Q: The target is a PKD domain-containing protein from Streptomyces, possibly just one domain of it: TVRAGRPPAGEEPTASFTVFCMQDVCDFDARRSSDPDGDIASYAWDFGDGTGGSGATVSHRYPAAQQNYTVRLTVTDTAGHTGTATRTLQCWNLGTSAFCFPR

The starting binder is a nanobody: QVQLQESGGGLVQAGGSLRLSCAASGSTSGIIVLGWYRQAPGKQRELVAHSYSETRLYYADSVKGRFTISRDNAKNTVYLQMNSLKPEDTAVYYCNAIRLDRRLKLYFYWGQGTQVTVSS

Predicted complex (target, then binder):
Amino acid sequence: TVRAGRPPAGEEPTASFTVFCMQDVCDFDARRSSDPDGDIASYAWDFGDGTGGSGATVSHRYPAAQQNYTVRLTVTDTAGHTGTATRTLQCWNLGTSAFCFPR
Amino acid sequence: QVQLQESGGGLVQAGGSLRLSCAASGSTSGIIVLGWYRQAPGKQRELVAHSYSETRLYYADSVKGRFTISRDNAKNTVYLQMNSLKPEDTAVYYCNAIRLDRRLKLYFYWGQGTQVTVSS
């Protein structure tokens, strides 16, 4: 939420994350995200499959489907500014589970 | 192209052990995963184990603690040590390789399969 009548608190935070997938479970780590004026207050994830999550680190299991997903991280600093980062995952249906690979 | 040849299957009594081997040949540069799937009659193919490296290993919950995947990178060979076998482990076991080419495309390869039958 932007507060009227205050000087800007600073620049947008920078969202950044790494991803590693083992089979259909992908681990996301946003701890490289940064803010020039303070700490990151929250981390929000859109996993691209209709589900979401929160926190600086998160694990997510993808469905057994042949599909690409756009993963979006939104970070919010203590002043309410946001930054985003995205990455594509390709998932293949290999039977009862997916195999997912980050691009 | 990658060719995969499994060996080591057979008939074993419950509680016994088998060791499967799979040798990869052909265009083996760029293989990032070697592993094993299995398929019992009337069921979908399911993952048993994947080796991403000597230390980065994945196991299905049904085999954790009983099966061990390992690899010999010099021979492009992956192994599955199967201990404490149960009748529900009966299946055709397929070797699997995943290769990433220089253009970052993924290719999936499968062996012909080796039968494992566990009798009670």

Where do they meet?

A: The target offers Met22, Trp92, Phe99 and Phe101 on strands, with Gln23, Leu94 to Ser97 and Arg103 in loops. The nanobody's CDR3 covers the aromatic residues, helped by CDR1. CDR2 faces Met22 and Gln23, and the framework meets the Leu94 loop. Numbering is sequential along each chain, without an antibody scheme.

Every structure here is computed, and every binding verdict comes from those models, with nothing measured. Each variant is compared with the parent, the best design so far.

Q: Would the Ile32→Leu/Ile98→Phe variant bind less well than the parent?

A: Yes, it is predicted to bind far less well. In the parent, CDR1's Ile32 touches target Phe101 and CDR3's Ile98 touches target Phe99. The variant has no reliable pose. A phenyl ring may crowd Phe99, but either change could be responsible.

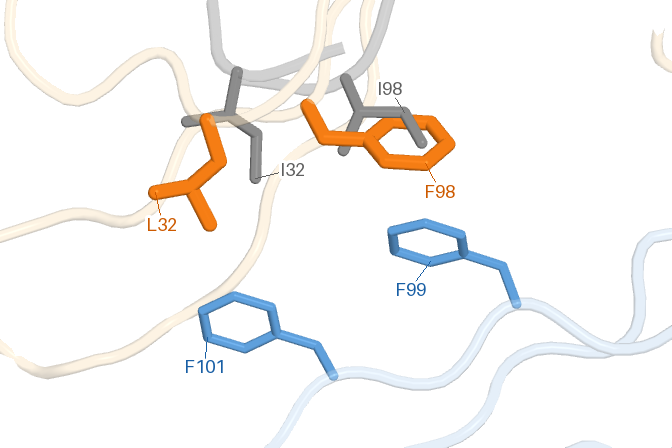
Ile32→Leu/Ile98→Phe by target Phe99 and Phe101, with old side chains gray, new ones orange and target residues blue. These views use one predicted model apiece and draw its polar contacts as dashes; the text goes by what most predictions agree on, which may be fewer bonds.

Q: I need a binder at least as good as the parent. Does Leu106→Pro clear that bar?

A: No, it falls short in the prediction. Leu106 in CDR3 lies against target Trp92 and Phe101. Proline has less reach and constrains the backbone, which may explain why the model cannot place this variant with confidence.

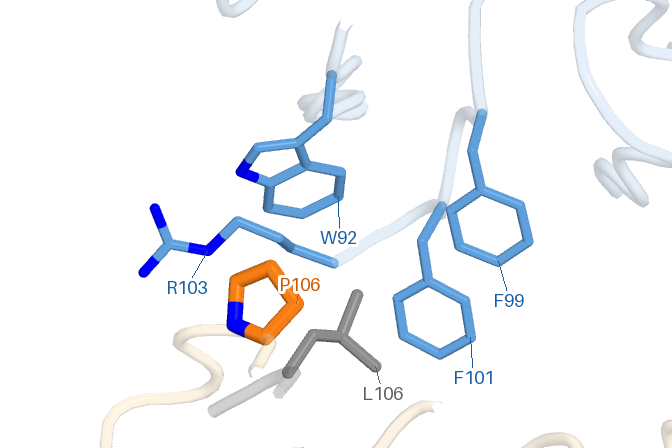
Leu106→Pro near target Trp92, Phe99, Phe101 and Arg103.

Q: What's the verdict on Tyr52→Asn?

A: Unfavorable: much weaker predicted binding. Tyr52 in CDR2 rests on target Met22 and Phe99 and hydrogen-bonds to the backbone of Gln23. No clear pose emerges with asparagine, which is probably too short to do both jobs.

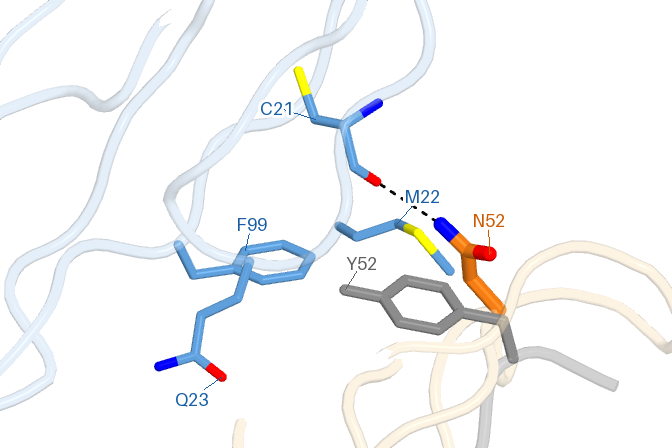
Tyr52→Asn beside target Cys21, Met22, Gln23 and Phe99.

Q: Does Leu106→Phe make the binder stick better?

A: No, it makes predicted binding worse. A ring might seem a natural partner for target Trp92 and Phe101, yet leucine's contacts give way to an uncertain pose. Shape may matter here as well as hydrophobicity.

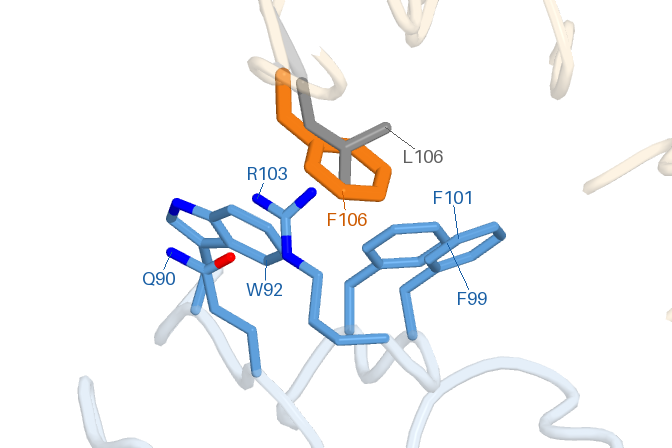
Leu106→Phe among target Gln90, Trp92, Phe99, Phe101 and Arg103.

Q: Should Leu104→Asp/Phe108→Val be avoided?

A: Yes, predicted binding drops. Both positions are in CDR3. Leu104 has a backbone hydrogen bond to target Arg103, whereas aspartate only grazes that residue despite its opposite charge. Phe108 spans target Trp92, Leu94 and Phe99, while valine just brushes Leu94. Either loss could matter.

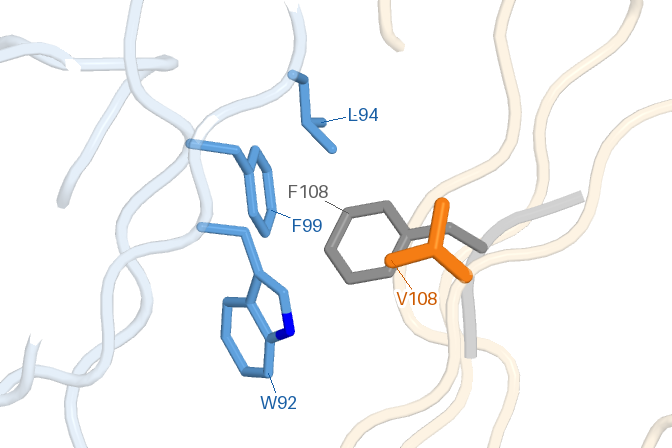
Phe108→Val with target Trp92, Leu94 and Phe99.

Q: Would Tyr58→Ser/Leu106→Phe bind less well than the parent?

A: Yes, less well, according to the model. Tyr58 in CDR2 covers target Met22 and Gln23, but serine hardly reaches Gln23. Phe106 now contacts target Phe99 as well as Trp92 and Phe101, and framework Glu46 meets target Thr96. The extra contacts bring no net gain, and Leu106→Phe is also unfavorable alone, so serine cannot be singled out.

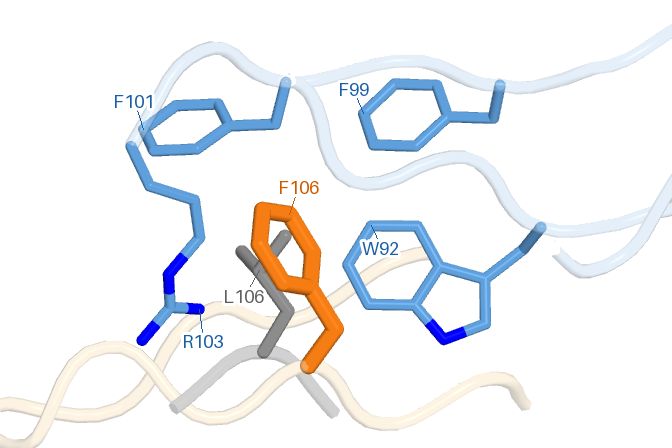
Leu106→Phe against target Trp92, Phe99, Phe101 and Arg103.

Q: Is Arg56→Leu/Leu106→Ile at least as good as the parent?

A: Yes, it is predicted to surpass it, and becomes the new parent. Arg56 in CDR2 touches target Phe20, and leucine adds Met22, a suitable partner for a nonpolar side chain. Ile106 keeps target Trp92 and Phe101. Framework Gln44 and Glu46 also gain contacts with target Gly95 and Thr96, respectively. The credit belongs to the pair, since neither change appears alone.

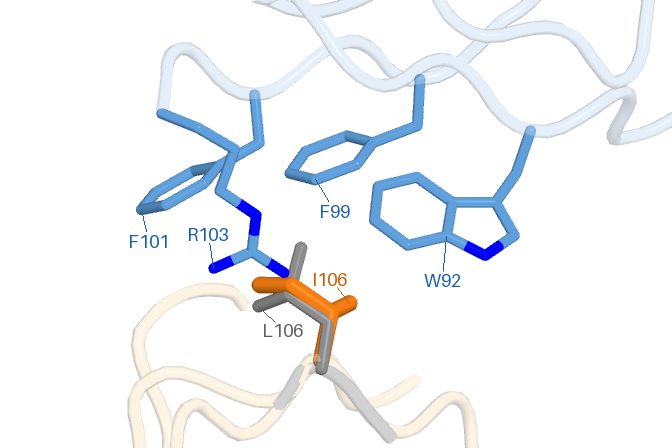
Leu106→Ile next to target Trp92, Phe99, Phe101 and Arg103.

Q: How does Tyr52→Leu fare?

A: Unfavorably, with far weaker binding expected and no dependable pose. Leucine could in principle pack against target Met22, but it lacks tyrosine's flat ring and cannot make a side-chain hydrogen bond to the Gln23 backbone. Hydrophobicity alone seems insufficient.

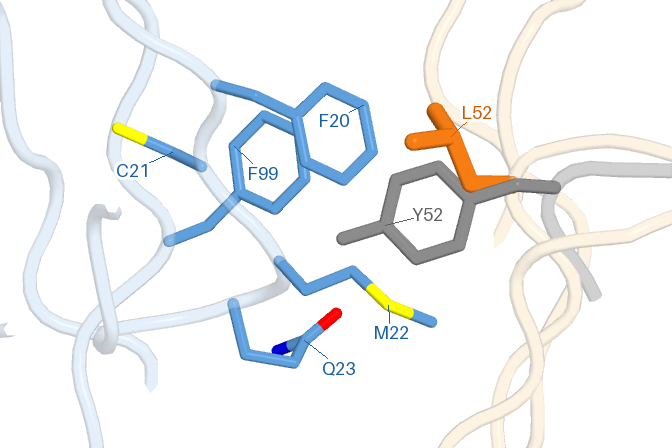
Tyr52→Leu, overlaid on the parent's pose, with target Phe20, Cys21, Met22, Gln23 and Phe99.

Q: Does Tyr58→Asn/Ile106→Tyr improve binding?

A: No, modelled binding is much worse, and the complex is left unresolved. The variant puts a small polar group where Tyr58 covers target Met22 and Gln23, and a bulky ring where Ile106 meets target Trp92 and Phe101. The ring echoes the result with phenylalanine at 106, though asparagine may contribute too.

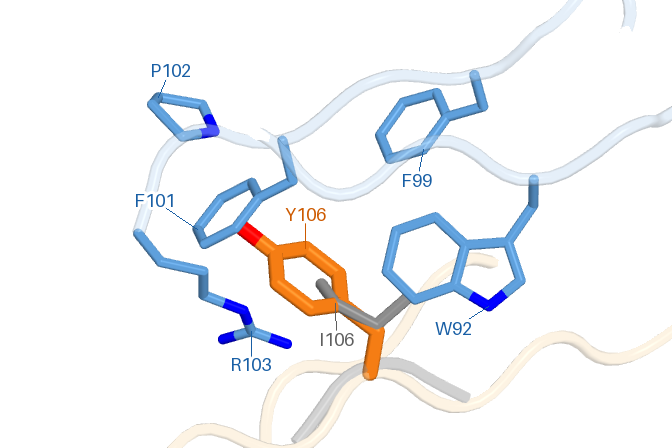
Ile106→Tyr, superimposed on the parent's pose, near target Trp92, Phe99, Phe101, Pro102 and Arg103.

Q: Should Ile98→Val be avoided?

A: Not necessarily; the prediction is neutral. Valine is also branched and nonpolar, and keeps the contact with target Phe99, so isoleucine's extra carbon appears dispensable. Binder Leu56 loses touch with target Phe20 at no evident cost. The parent keeps Ile98.

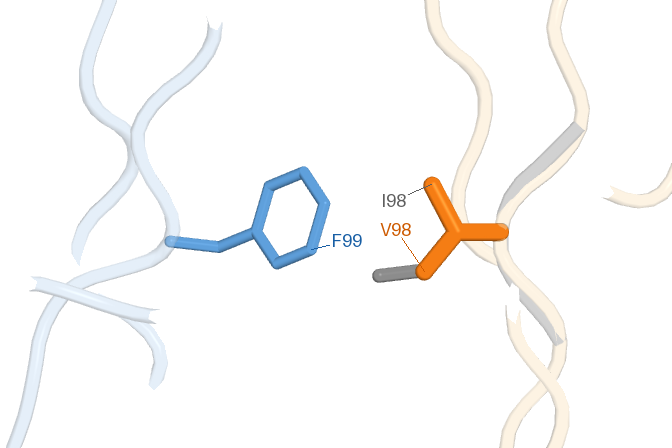
Ile98→Val beside target Phe99.

Q: Would Tyr52→Phe/Phe108→Leu bind less well than the parent?

A: Yes, far less well in the model, which finds no convincing arrangement. Phe52 keeps the ring but lacks the hydroxyl that presumably bonds to target Gln23. Leu108 removes the ring that spans target Trp92, Leu94 and Phe99. With both changed, the hydroxyl's own worth stays unknown.

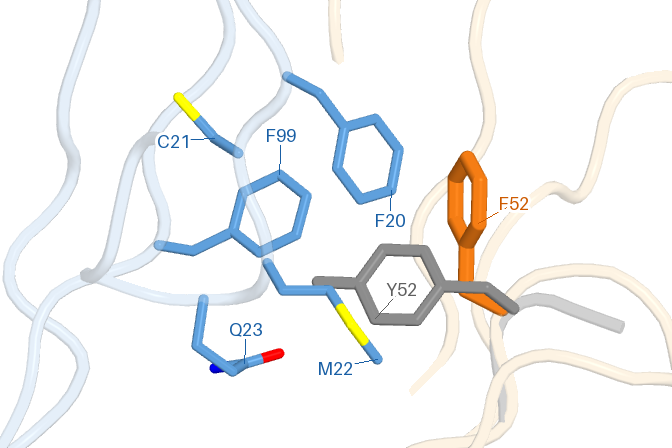
Tyr52→Phe, laid onto the parent's pose, with target Phe20, Cys21, Met22, Gln23 and Phe99.

Q: Does Val33→Pro at least match the parent?

A: No, it is predicted to fall far short. Val33 in CDR1 touches target Phe99, and the proline variant has no trustworthy pose. Proline removes a backbone NH and restricts the chain, so the cause may be local distortion more than the lost contact.

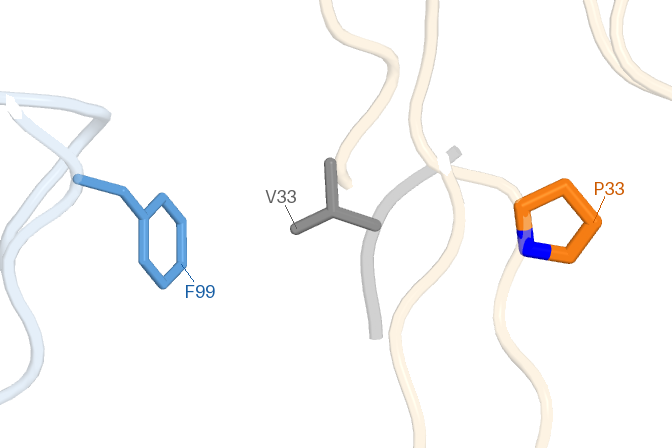
Val33→Pro, overlaid on the parent's pose, near target Phe99.

Q: What's the verdict on Ile98→His?

A: Unfavorable: much weaker computed binding, with the binder's placement uncertain. A polar ring replaces the aliphatic group against target Phe99. Since valine is tolerated and the variant containing Phe98 is not, this spot seems to prefer compact, nonpolar side chains.

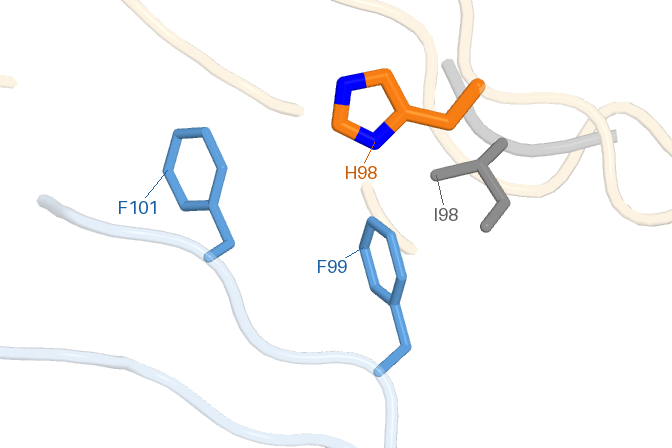
Ile98→His by target Phe99 and Phe101.

Q: Does Phe108→Leu make the binder stick better?

A: No, it makes predicted binding far worse. Leucine retains target Trp92 and Leu94 but loses Phe99. Binder His50 picks up a Phe99 contact, yet the framework suffers: Tyr37 loses a hydrogen bond to target Gln23, Arg45 loses one to the Leu94 backbone, and Gln44 leaves Gly95. The ring therefore seems to help seat the whole binder. This change could also account for the Tyr52→Phe/Phe108→Leu result by itself.

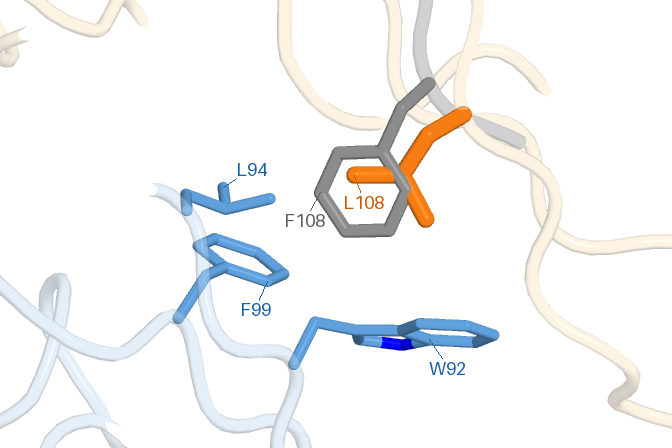
Phe108→Leu facing target Trp92, Leu94 and Phe99.

Q: Should Tyr52→Ile/Leu100→Val be avoided?

A: Yes, expected binding drops sharply, and no firm pose remains. Isoleucine offers target Met22 and Gln23 neither ring nor hydroxyl, while valine shortens the CDR3 side chain that reaches target Phe101. The other replacements of Tyr52 make it the likelier cause, but the two changes are not separated.

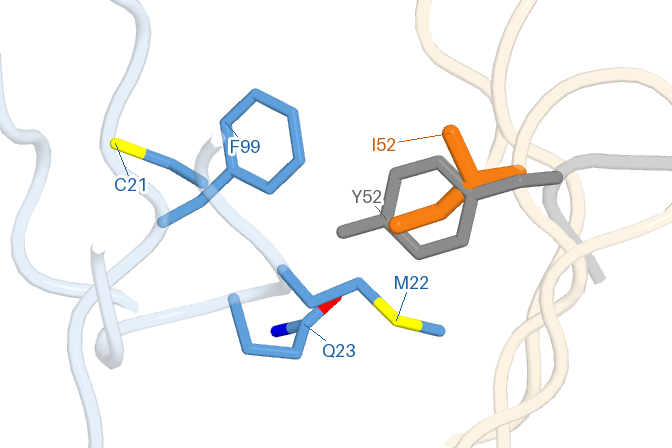
Tyr52→Ile, superimposed on the parent's pose, with target Cys21, Met22, Gln23 and Phe99.

Q: Would Tyr58→Val bind less well than the parent?

A: No, it is predicted to bind better, and is carried forward. Valine keeps the contact with target Met22 and gives up Gln23, so the contacts alone do not explain the gain. A compact nonpolar group may fit methionine more comfortably. The variants with polar serine or asparagine here are consistent with that, though both also alter position 106.

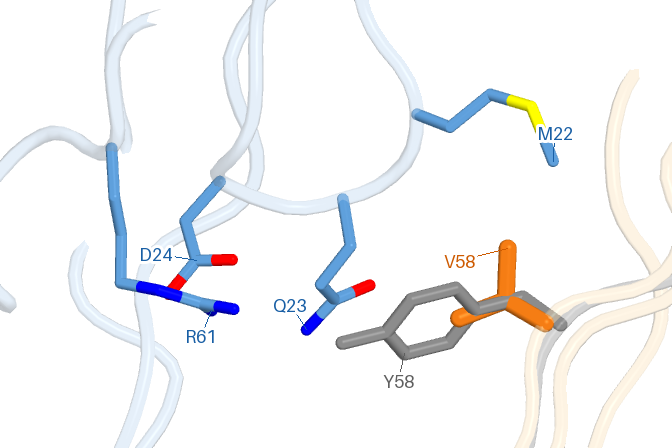
Tyr58→Val near target Met22, Gln23, Asp24 and Arg61.

Q: I need to match this parent or beat it. Does His50→Thr clear that bar?

A: Yes, it surpasses it in the prediction and is kept. His50 in CDR2 hydrogen-bonds to target Gln23, and threonine both retains that bond and packs against the residue. Binder Val58 gains contact with Gln23 and Ile106 with target Phe99, while Val33 and Tyr52 lose Phe99. The smaller side chain may let the surfaces settle together differently.

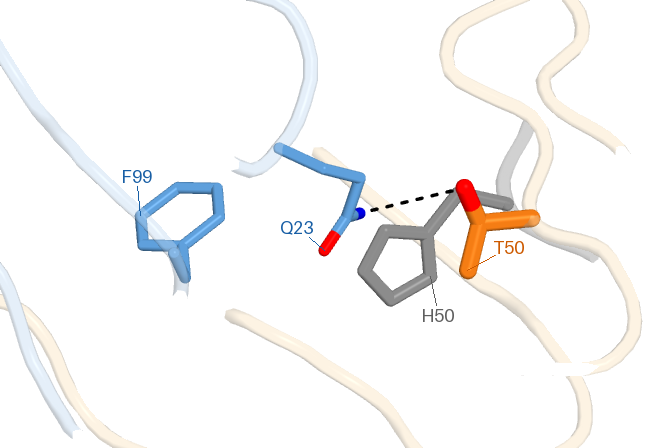
His50→Thr with target Gln23 and Phe99.

Q: Which design is best overall?

A: The one carrying His50→Thr/Arg56→Leu/Tyr58→Val/Leu106→Ile. It is predicted to bind far better than the start, with a confidently modelled interface.

Its sequence is: QVQLQESGGGLVQAGGSLRLSCAASGSTSGIIVLGWYRQAPGKQRELVATSYSETLLVYADSVKGRFTISRDNAKNTVYLQMNSLKPEDTAVYYCNAIRLDRRLKIYFYWGQGTQVTVSS

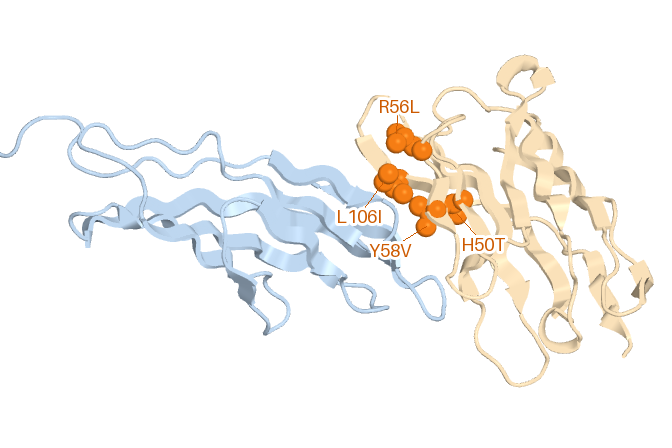
The whole final complex, with the target pale blue, the binder pale orange and side chains that differ from the start as orange spheres.

Q: What does this target want from a binder?

A: The predictions favor nonpolar cover from CDR3 over target Trp92, Leu94, Phe99 and Phe101. That means phenylalanine at binder position 108, isoleucine or valine at 98, and an aliphatic side chain such as isoleucine at 106. Binder Leu100 adds contact with Phe101, and the Leu104 backbone bonds to target Arg103.

Around target Met22 and Gln23, they favor tyrosine at binder position 52 for packing and a hydrogen bond, small polar threonine at 50, and compact nonpolar valine at 58. Leu56 comes in together with Ile106 but makes no final contact, so its value is uncertain.

The framework also carries the modelled interface, though no variant changes it. Binder Tyr37 and Leu47 meet target Gln23, while Gln44 and Arg45 hydrogen-bond to the backbone of the target's Leu94 to Thr96 loop.

The predictions argue against replacing binder Tyr52, shrinking Phe108, putting aromatic rings at 98 or 106, and placing proline at 33 or 106.